The target is a YcfA-like protein from Bacillota, possibly one domain of it, and the binder is a nanobody of 113 residues.

Target sequence: MLLGKWDKLIRDILSENKNLRFDDLSKALIKMGYKEYQPKSGGSHYTYRKEKCMPITLPKQQPMNKAYIELVSNAVKQYLETEG

Starting nanobody: DVQLQASGGGSVQAGGSLRLSCVASQNLSDYYALGWYRQVPGSQRERVALIYIDVAVYAGSVEGRFTISRDNAKNSIYLQMNNLKPEDSAVYYCRAAHGRGYWGQGTQVTVSS

Modelled complex:
Amino acid sequence: MLLGKWDKLIRDILSENKNLRFDDLSKALIKMGYKEYQPKSGGSHYTYRKEKCMPITLPKQQPMNKAYIELVSNAVKQYLETEG
Amino acid sequence: DVQLQASGGGSVQAGGSLRLSCVASQNLSDYYALGWYRQVPGSQRERVALIYIDVAVYAGSVEGRFTISRDNAKNSIYLQMNNLKPEDSAVYYCRAAHGRGYWGQGTQVTVSS
């Protein structure tokens, strides 16, 4: 089975791969239609917003805390149910 | 377009088991996202189990009790449901998707205490 780059990313996020980085999660959210907002002055977290979805905040950190990977994994599950 | 036909529902006492089956009219291997969902009247349809390619994920309430699987040779998706609880009572729907998604008709599962 030939998997595209997006398919592999989705699979990795759903498996909650511990090697996922901020950039992987950010790219997935943006491709799923979230808009990225820079941290406010004094803040350290990027905010991702999409209409009719709960906002997601991610810190730029390595290793990425599992809780943030779970948040993005949940967004992927919703995306697969509605968009694809 | 694929047509999905779900079966295997029924009535069972708490602690029992059921196996749901969903047969696809076309080559199931073309669909990356396969799943089982359930709905109780008055509530939103909720995800029970999902396979994406080779990764299976489960709702927390069913993890360890339910197993989703596929058999591409039989064009079928299965949900093995063990240690059933009254709160598992719902209409269960199968889904297959690759971009666009298709739904089966529901099969009723009723678990009595």
């Amino acid at each position: 089975m030939l998997l595209g780059k997006w398919d592999k990313l989705i699979r990795d996020i759903l498996s909650e791969n511990k090697n996922l980085r901020f950039d992987d999660l950010s790219k997935a959210l943006i491709k799923m239609g979230y808009k990225e907002y820079q941290p406010k002055s004094g803040g350290s977290h990027y905010t991702y917003r999409k209409e009719k979805c709960m906002p997601i905040t991610l810190p730029k950190q390595q290793p990425m805390n599992k809780a943030y990977i779970e948040l993005v994994s949940n967004a992927v599950k919703q995306y697969l149910e509605t968009e694809g | 377009d694929v047509q999905l036909q779900a079966s295997g529902g029924g009535s069972v006492q708490a602690g029992g088991s059921l196996r749901l089956s969903c047969v696809a009219s076309q080559n199931l291997s073309d669909y990356y996202a396969l799943g089982w969902y359930r709905q109780v009247p008055g509530s939103q349809r909720e995800r029970v189990a999902l396979i994406y390619i080779d990764v299976a994920v489960y709702a927390g309430s069913v993890e360890g009790r339910f197993t989703i699987s596929r058999d591409n040779a039989k064009n079928s998706i299965y949900l093995q449901m063990n240690n059933l609880k009254p709160e598992d009572s719902a209409v269960y729907y199968c889904r297959a998707a690759h971009g666009r998604g298709y739904w089966g008709q529901g099969t009723q599962v009723t678990v009595s205490s």

The site spans two helical stretches of the target, one bearing Asp7, Ile10, Arg11 and Leu14, the other Lys77, Leu80 and Glu81, along with nearby loop residues. The nanobody meets it with its three binding loops (CDR1, CDR2 and CDR3) and some framework. Numbering runs sequentially along each chain, and every replacement is in the nanobody. All structures and binding outcomes here are computed, and none has been tested by experiment.

## Positions 30 and 52

Problem: Would replacing Asp30 with Ala and Tyr52 with Phe improve the starting design?

Solution: Yes, a predicted improvement. Position 30, in CDR1, makes no steady contact either way. In CDR2, Phe52 gives up tyrosine's hydrogen bond to target Asp7 but keeps its packing, including against Ile10, Leu14 and Leu80. This greasy patch may suit a plain ring. The variant becomes the working design.

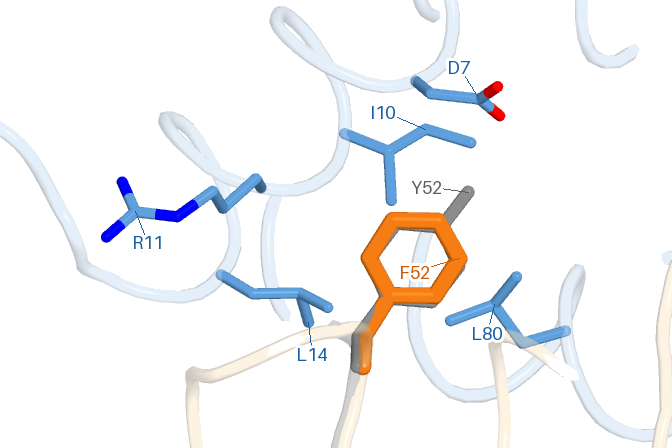
Tyr52 to Phe beside target Asp7, Ile10, Arg11, Leu14 and Leu80, with the old side chain gray, the new orange and the target's residues blue. Each close-up shows one of several predicted models, with close polar atoms joined by dashes; a bond that most other predictions lack is treated as absent in the text.

## Positions 52 and 95

Problem: Does changing Phe52 to Leu and Arg95 to Asp outperform the working design?

Solution: No, it is predicted to do far worse, with no reliable pose. Leucine may underfill the ring's patch. In CDR3, Arg95 hydrogen-bonds to the backbone of target Leu80 and Glu81, and aspartate could instead be repelled by Glu81.

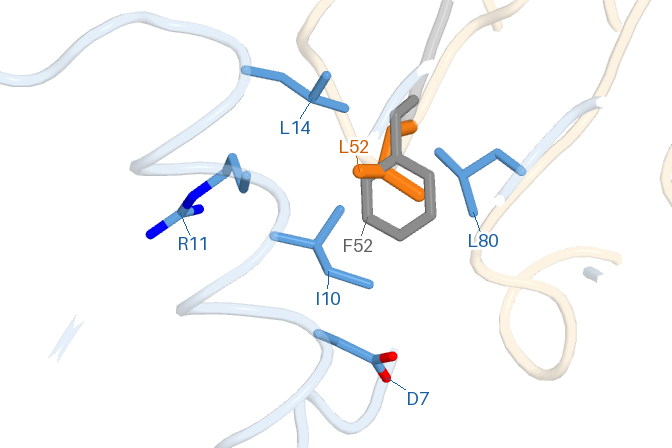
Phe52 to Leu, with target Ile10, Leu14 and Leu80.

## Positions 31 and 99

Problem: How do Tyr31 to Arg and Gly99 to His alter the interaction?

Solution: The modelled interaction is enhanced. In CDR1, Tyr31 has no steady partner, whereas Arg31 forms a salt bridge with target Asp7. In CDR3, Gly99 only grazes the target, whereas His99 hydrogen-bonds to its Glu83 backbone. Either may help, and both carry forward.

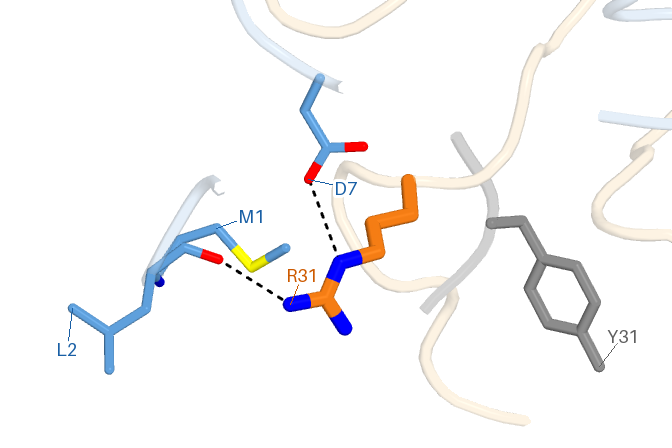
Tyr31 to Arg near target Asp7, with the old binder laid onto the new pose.

## Positions 31 and 33

Problem: Would Arg31 to Val with Ala33 to Ile be a step forward?

Solution: No, a large predicted setback. Valine cannot form the salt bridge to target Asp7. Ile33, in CDR1, touches target Leu80 as alanine does, but Phe52 loses that contact, suggesting crowding.

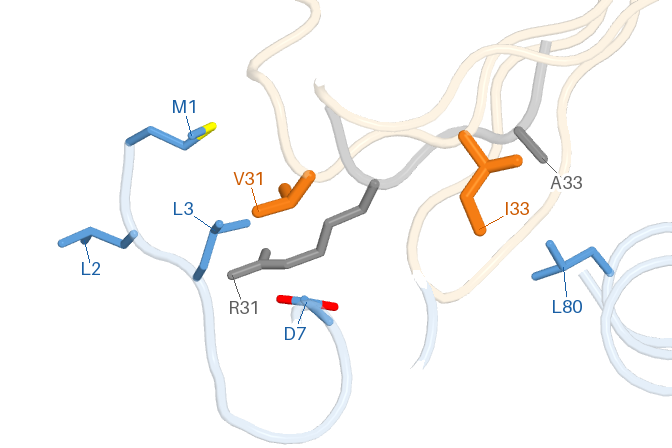
Arg31 to Val and Ala33 to Ile, with target Asp7 and Leu80.

## Positions 50 and 54

Problem: Is it correct that Leu50 to Ile with Asp54 to Glu beats the working design?

Solution: No, it underperforms in the model. Both positions lie in CDR2. Glu54 preserves the salt bridge to target Arg11, but Ile50 only brushes target Lys77, against which leucine packs. Branching nearer the backbone may fit less well.

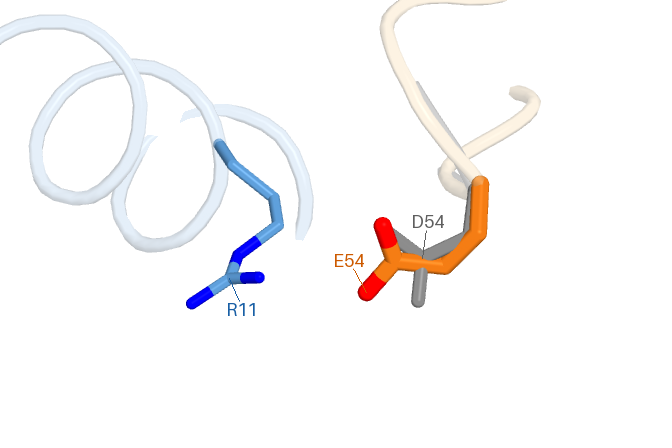
Asp54 to Glu beside target Arg11.

## Positions 31 and 95

Problem: What do Arg31 to Gln and Arg95 to Leu do to binding?

Solution: Predicted binding is enhanced. Gln31 holds target Asp7 by a hydrogen bond in place of the salt bridge. Leu95 trades a hydrogen bond to the target's Glu81 backbone for packing against that residue, and Ala97 joins it, although His99 loses its backbone bond. Even acidic residues offer carbon to pack against, which may explain the gain. This becomes the working design.

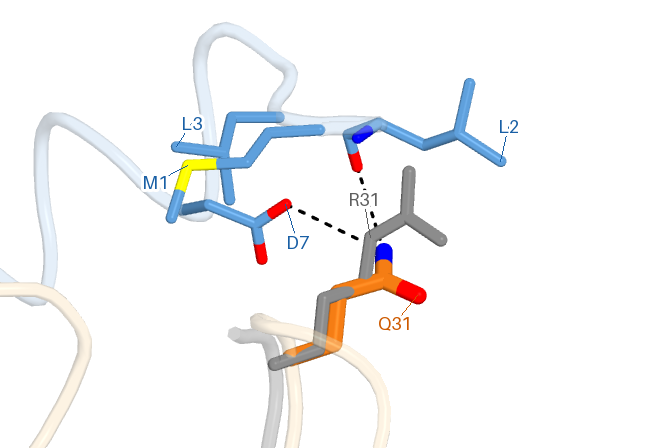
Arg31 to Gln, with target Leu3 and Asp7.

## Positions 52 and 100

Problem: Would Phe52 to Ile with Arg100 to Tyr improve the working design?

Solution: No, a large predicted setback, with no dependable pose. Arg100, in CDR3, hardly touches target Thr82, so the likelier cause is losing the broad ring that covers target Ile10 and Leu80.

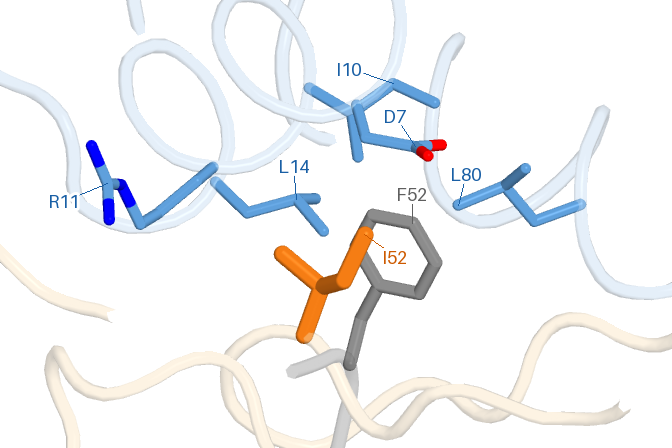
Phe52 to Ile, with target Ile10, Arg11 and Leu80.

## Positions 57 and 97

Problem: Does Val57 to Asp with Ala97 to Arg outperform the working design?

Solution: No, it is predicted to underperform. In CDR2, Asp57 gains a salt bridge to target Lys77 but loses valine's packing on Leu14. In CDR3, Arg97 extends alanine's Glu81 contact through to target Gly84 and adds backbone hydrogen bonds, while His98 loses its bond to Gly84. The new polar contacts may not repay these losses.

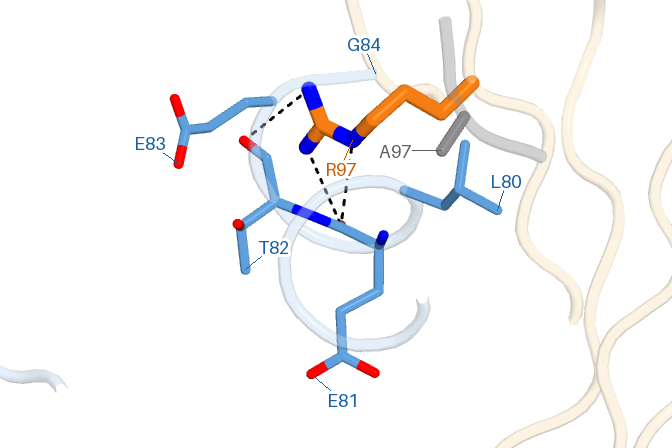
Ala97 to Arg along target Leu80 to Gly84.

## Positions 31 and 99 again

Problem: How do Gln31 to Phe and His99 to Thr alter the interaction?

Solution: The modelled interaction is greatly diminished, and the pose is uncertain. Phenylalanine cannot hydrogen-bond to target Asp7, which may matter more than replacing His99, now only lightly touching the target's tail.

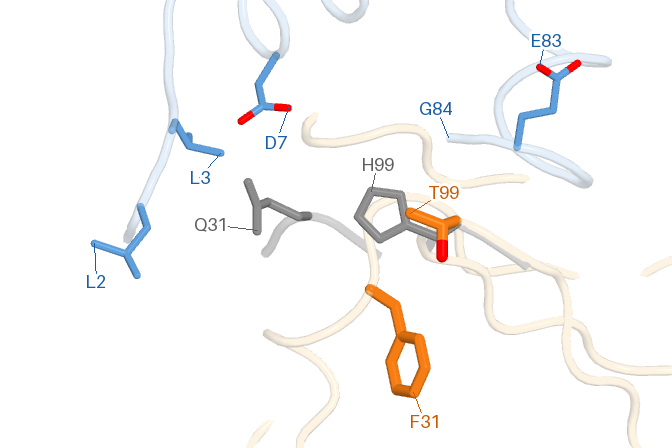
Gln31 to Phe and His99 to Thr, laid onto the earlier pose, with target Asp7, Glu83 and Gly84.

## Positions 50 and 54 again

Problem: Would Leu50 to Trp with Asp54 to Asn be an improvement?

Solution: No, a large predicted setback. Trp50 spreads beyond target Lys77 to Leu14, Leu80 and Glu81, but Gln31 and Phe52 lose Asp7, as though the bulk shifts the binder. Neutral Asn54 also forfeits the salt bridge to target Arg11.

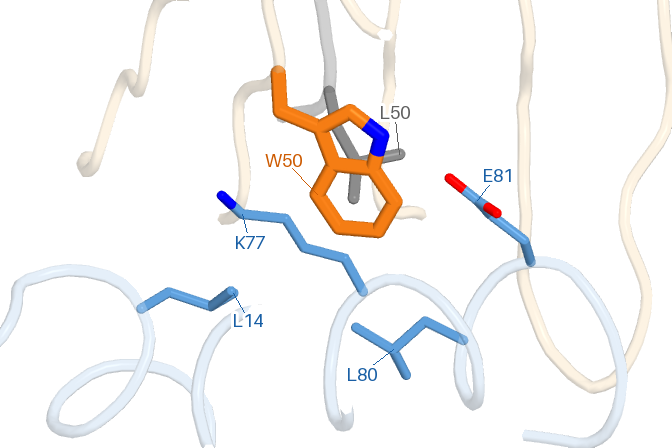
Leu50 to Trp, with target Leu14, Lys77, Leu80 and Glu81.

## Positions 33 and 50

Problem: Is it correct that Ala33 to Gly with Leu50 to Arg does better?

Solution: No, it does far worse in the model, finding no convincing pose. Glycine removes the methyl group resting on target Leu80, and arginine would bring a like charge toward target Lys77. Either could be costly.

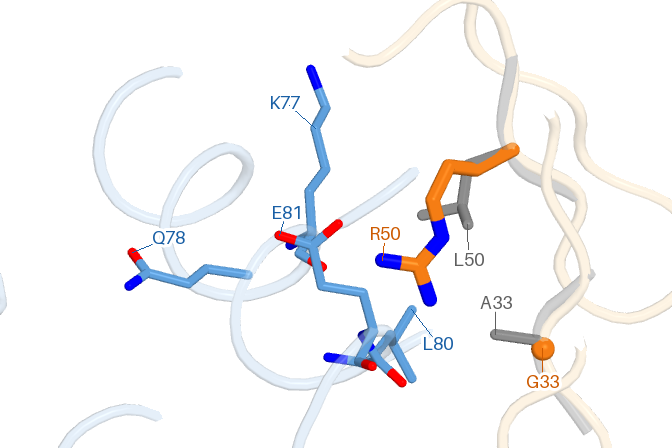
Ala33 to Gly and Leu50 to Arg, laid onto the earlier pose, with target Lys77 and Leu80.

## Positions 31 and 50

Problem: What do Gln31 to Ser and Leu50 to Phe do to binding?

Solution: Predicted binding is diminished. Serine seems too short to reach target Asp7. Phe50 adds contact with target Leu14 and Leu80, but Phe52 and Ile53 come off Arg11, again suggesting that bulk here displaces other contacts.

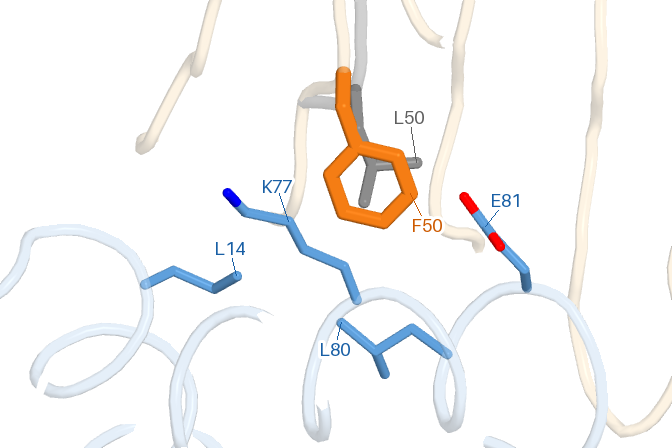
Leu50 to Phe, with target Leu14, Lys77 and Leu80.

## Positions 52 and 54

Problem: Would Phe52 to Pro with Asp54 to Asn improve the working design?

Solution: No, a large predicted setback, in a different pose. Both positions leave target Arg11: Pro52 lies against Lys77, Leu80 and Glu81, and the Asn54 backbone bonds to Glu81. Together, the ring and the charge may hold CDR2 in place.

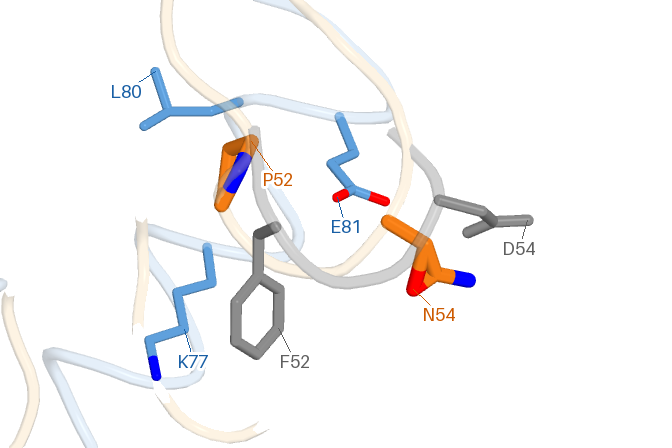
Phe52 to Pro and Asp54 to Asn near target Lys77, Leu80 and Glu81, with the old binder laid onto the new pose.

## Positions 54 and 95

Problem: Does Asp54 to Tyr with Leu95 to Phe outperform the working design?

Solution: No, it is predicted to fall far short. Tyr54 loses the salt bridge to target Arg11 and finds no steady partner. Phe95 still packs against target Glu81, but Ala97 no longer does, perhaps crowded out.

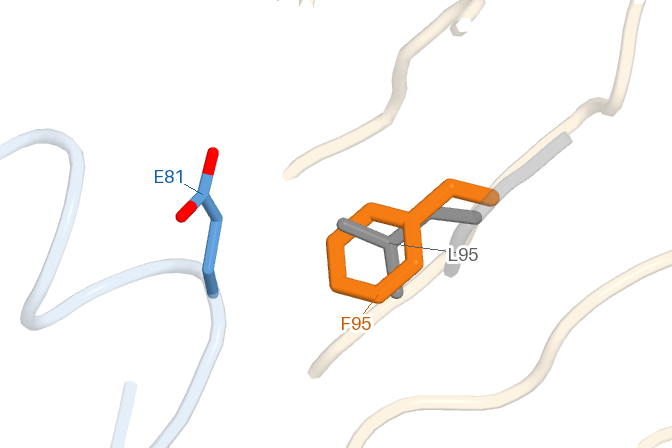
Leu95 to Phe beside target Glu81.

## Positions 57 and 100

Problem: How do Val57 to Leu and Arg100 to Met alter the interaction?

Solution: The modelled interaction is greatly diminished. Leu57 keeps target Leu14 but loses Lys77, and Phe52 comes off Leu80. Met100, like arginine, merely skims the target. These modest shifts do not clearly explain so large a drop.

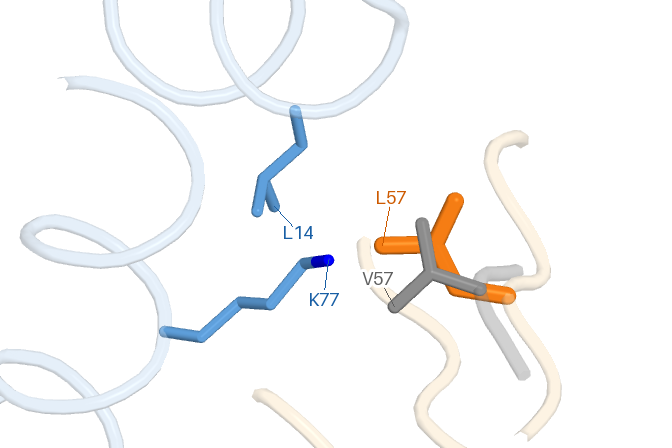
Val57 to Leu, with target Leu14 and Lys77.

## Positions 53 and 101

Problem: Would Ile53 to Asp with Gly101 to His be a step forward?

Solution: No, a large predicted setback, with no reliable pose. Ile53, in CDR2, packs against target Leu3, Asp7 and Arg11, and aspartate would swap that nonpolar surface for a charge that repels Asp7. Gly101, in CDR3, scarcely meets the target and may lack room for histidine.

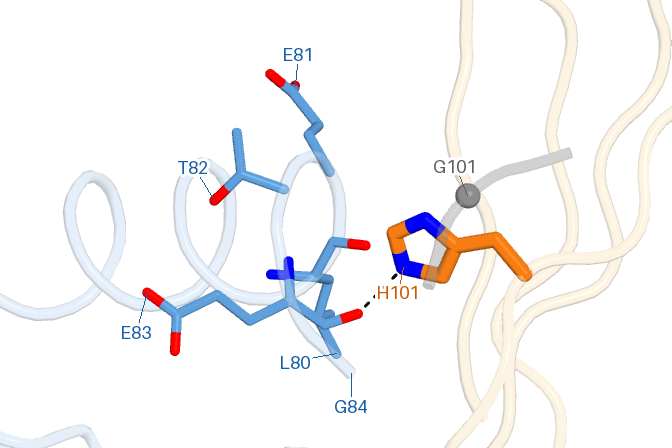
Gly101 to His near target Glu81 and Thr82.

## Positions 50 and 53

Problem: Is it correct that Leu50 to Glu with Ile53 to Thr beats the working design?

Solution: No, it is predicted to do far worse, and the pose is uncertain. Glutamate might pair with target Lys77, but both replacements give up nonpolar surface, which that lysine's stem and target Leu3 may favor.

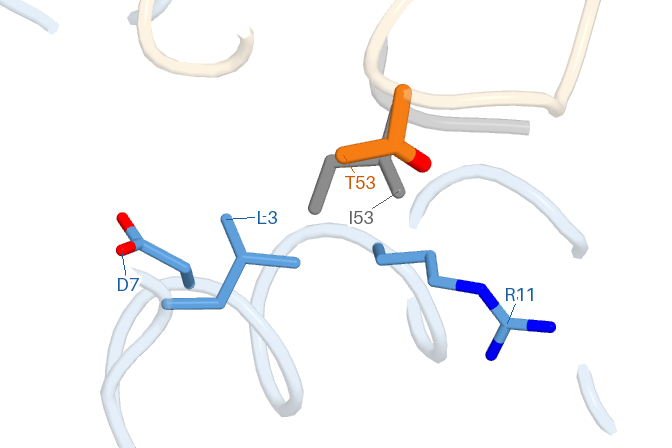
Ile53 to Thr, laid onto the earlier pose, with target Leu3, Asp7 and Arg11.

## Positions 50 and 54 revisited

Problem: What do Leu50 to Ile and Asp54 to Ser do to binding?

Solution: Predicted binding is greatly diminished. Ile50 again loses its packing on target Lys77, and Ser54 loses Arg11 altogether. Pairing Ile50 with Glu54 costs less, which points to the acid's value, although that comparison uses an earlier working design.

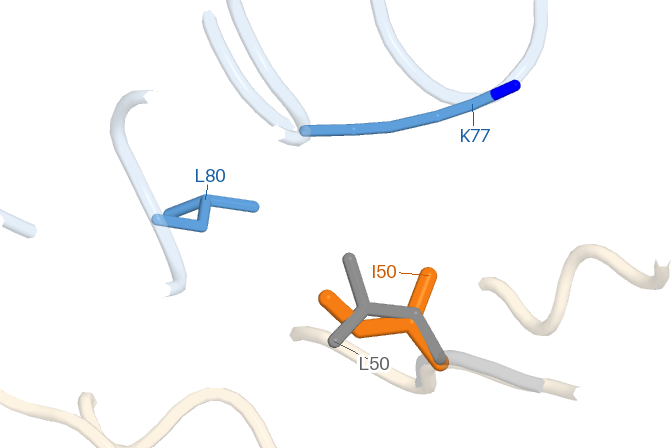
Leu50 to Ile, with target Lys77 and Leu80.

## What this target wants

The best design carries Asp30 to Ala, Tyr31 to Gln, Tyr52 to Phe, Arg95 to Leu and Gly99 to His. It is predicted to bind far better than the start, with a confidently modelled interface.

Final nanobody: DVQLQASGGGSVQAGGSLRLSCVASQNLSAQYALGWYRQVPGSQRERVALIFIDVAVYAGSVEGRFTISRDNAKNSIYLQMNNLKPEDSAVYYCLAAHHRGYWGQGTQVTVSS

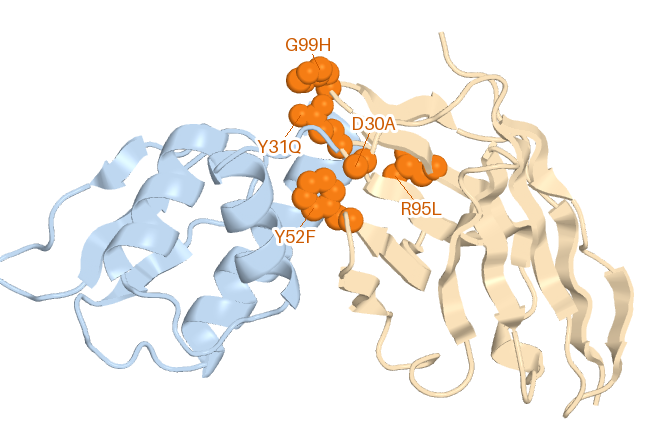
The final complex, with the target pale blue, the binder pale orange and the side chains changed from the start as orange spheres.

Because replacements come in pairs, their individual roles are inferred. The predictions favor a largely nonpolar CDR2: Phe52 over target Ile10 and Leu80, Ile53 against Leu3, Leu50 against Lys77, and Val55 and Val57 on Leu14. Around it, they favor an acid at 54 for target Arg11, a long hydrogen-bond donor at 31 for Asp7, and small Ala33 on Leu80. Target Glu81 is held by Leu95 and Ala97, together with the untested framework residues Tyr37 and Arg47, while His98 bonds to the target's Gly84 backbone.

The predictions discourage removing the ring at 52 or the charge at 54, adding bulk at 33 or 50, and making 50, 53 or 57 polar. Extra contacts appear to be of little use when they displace those already in place.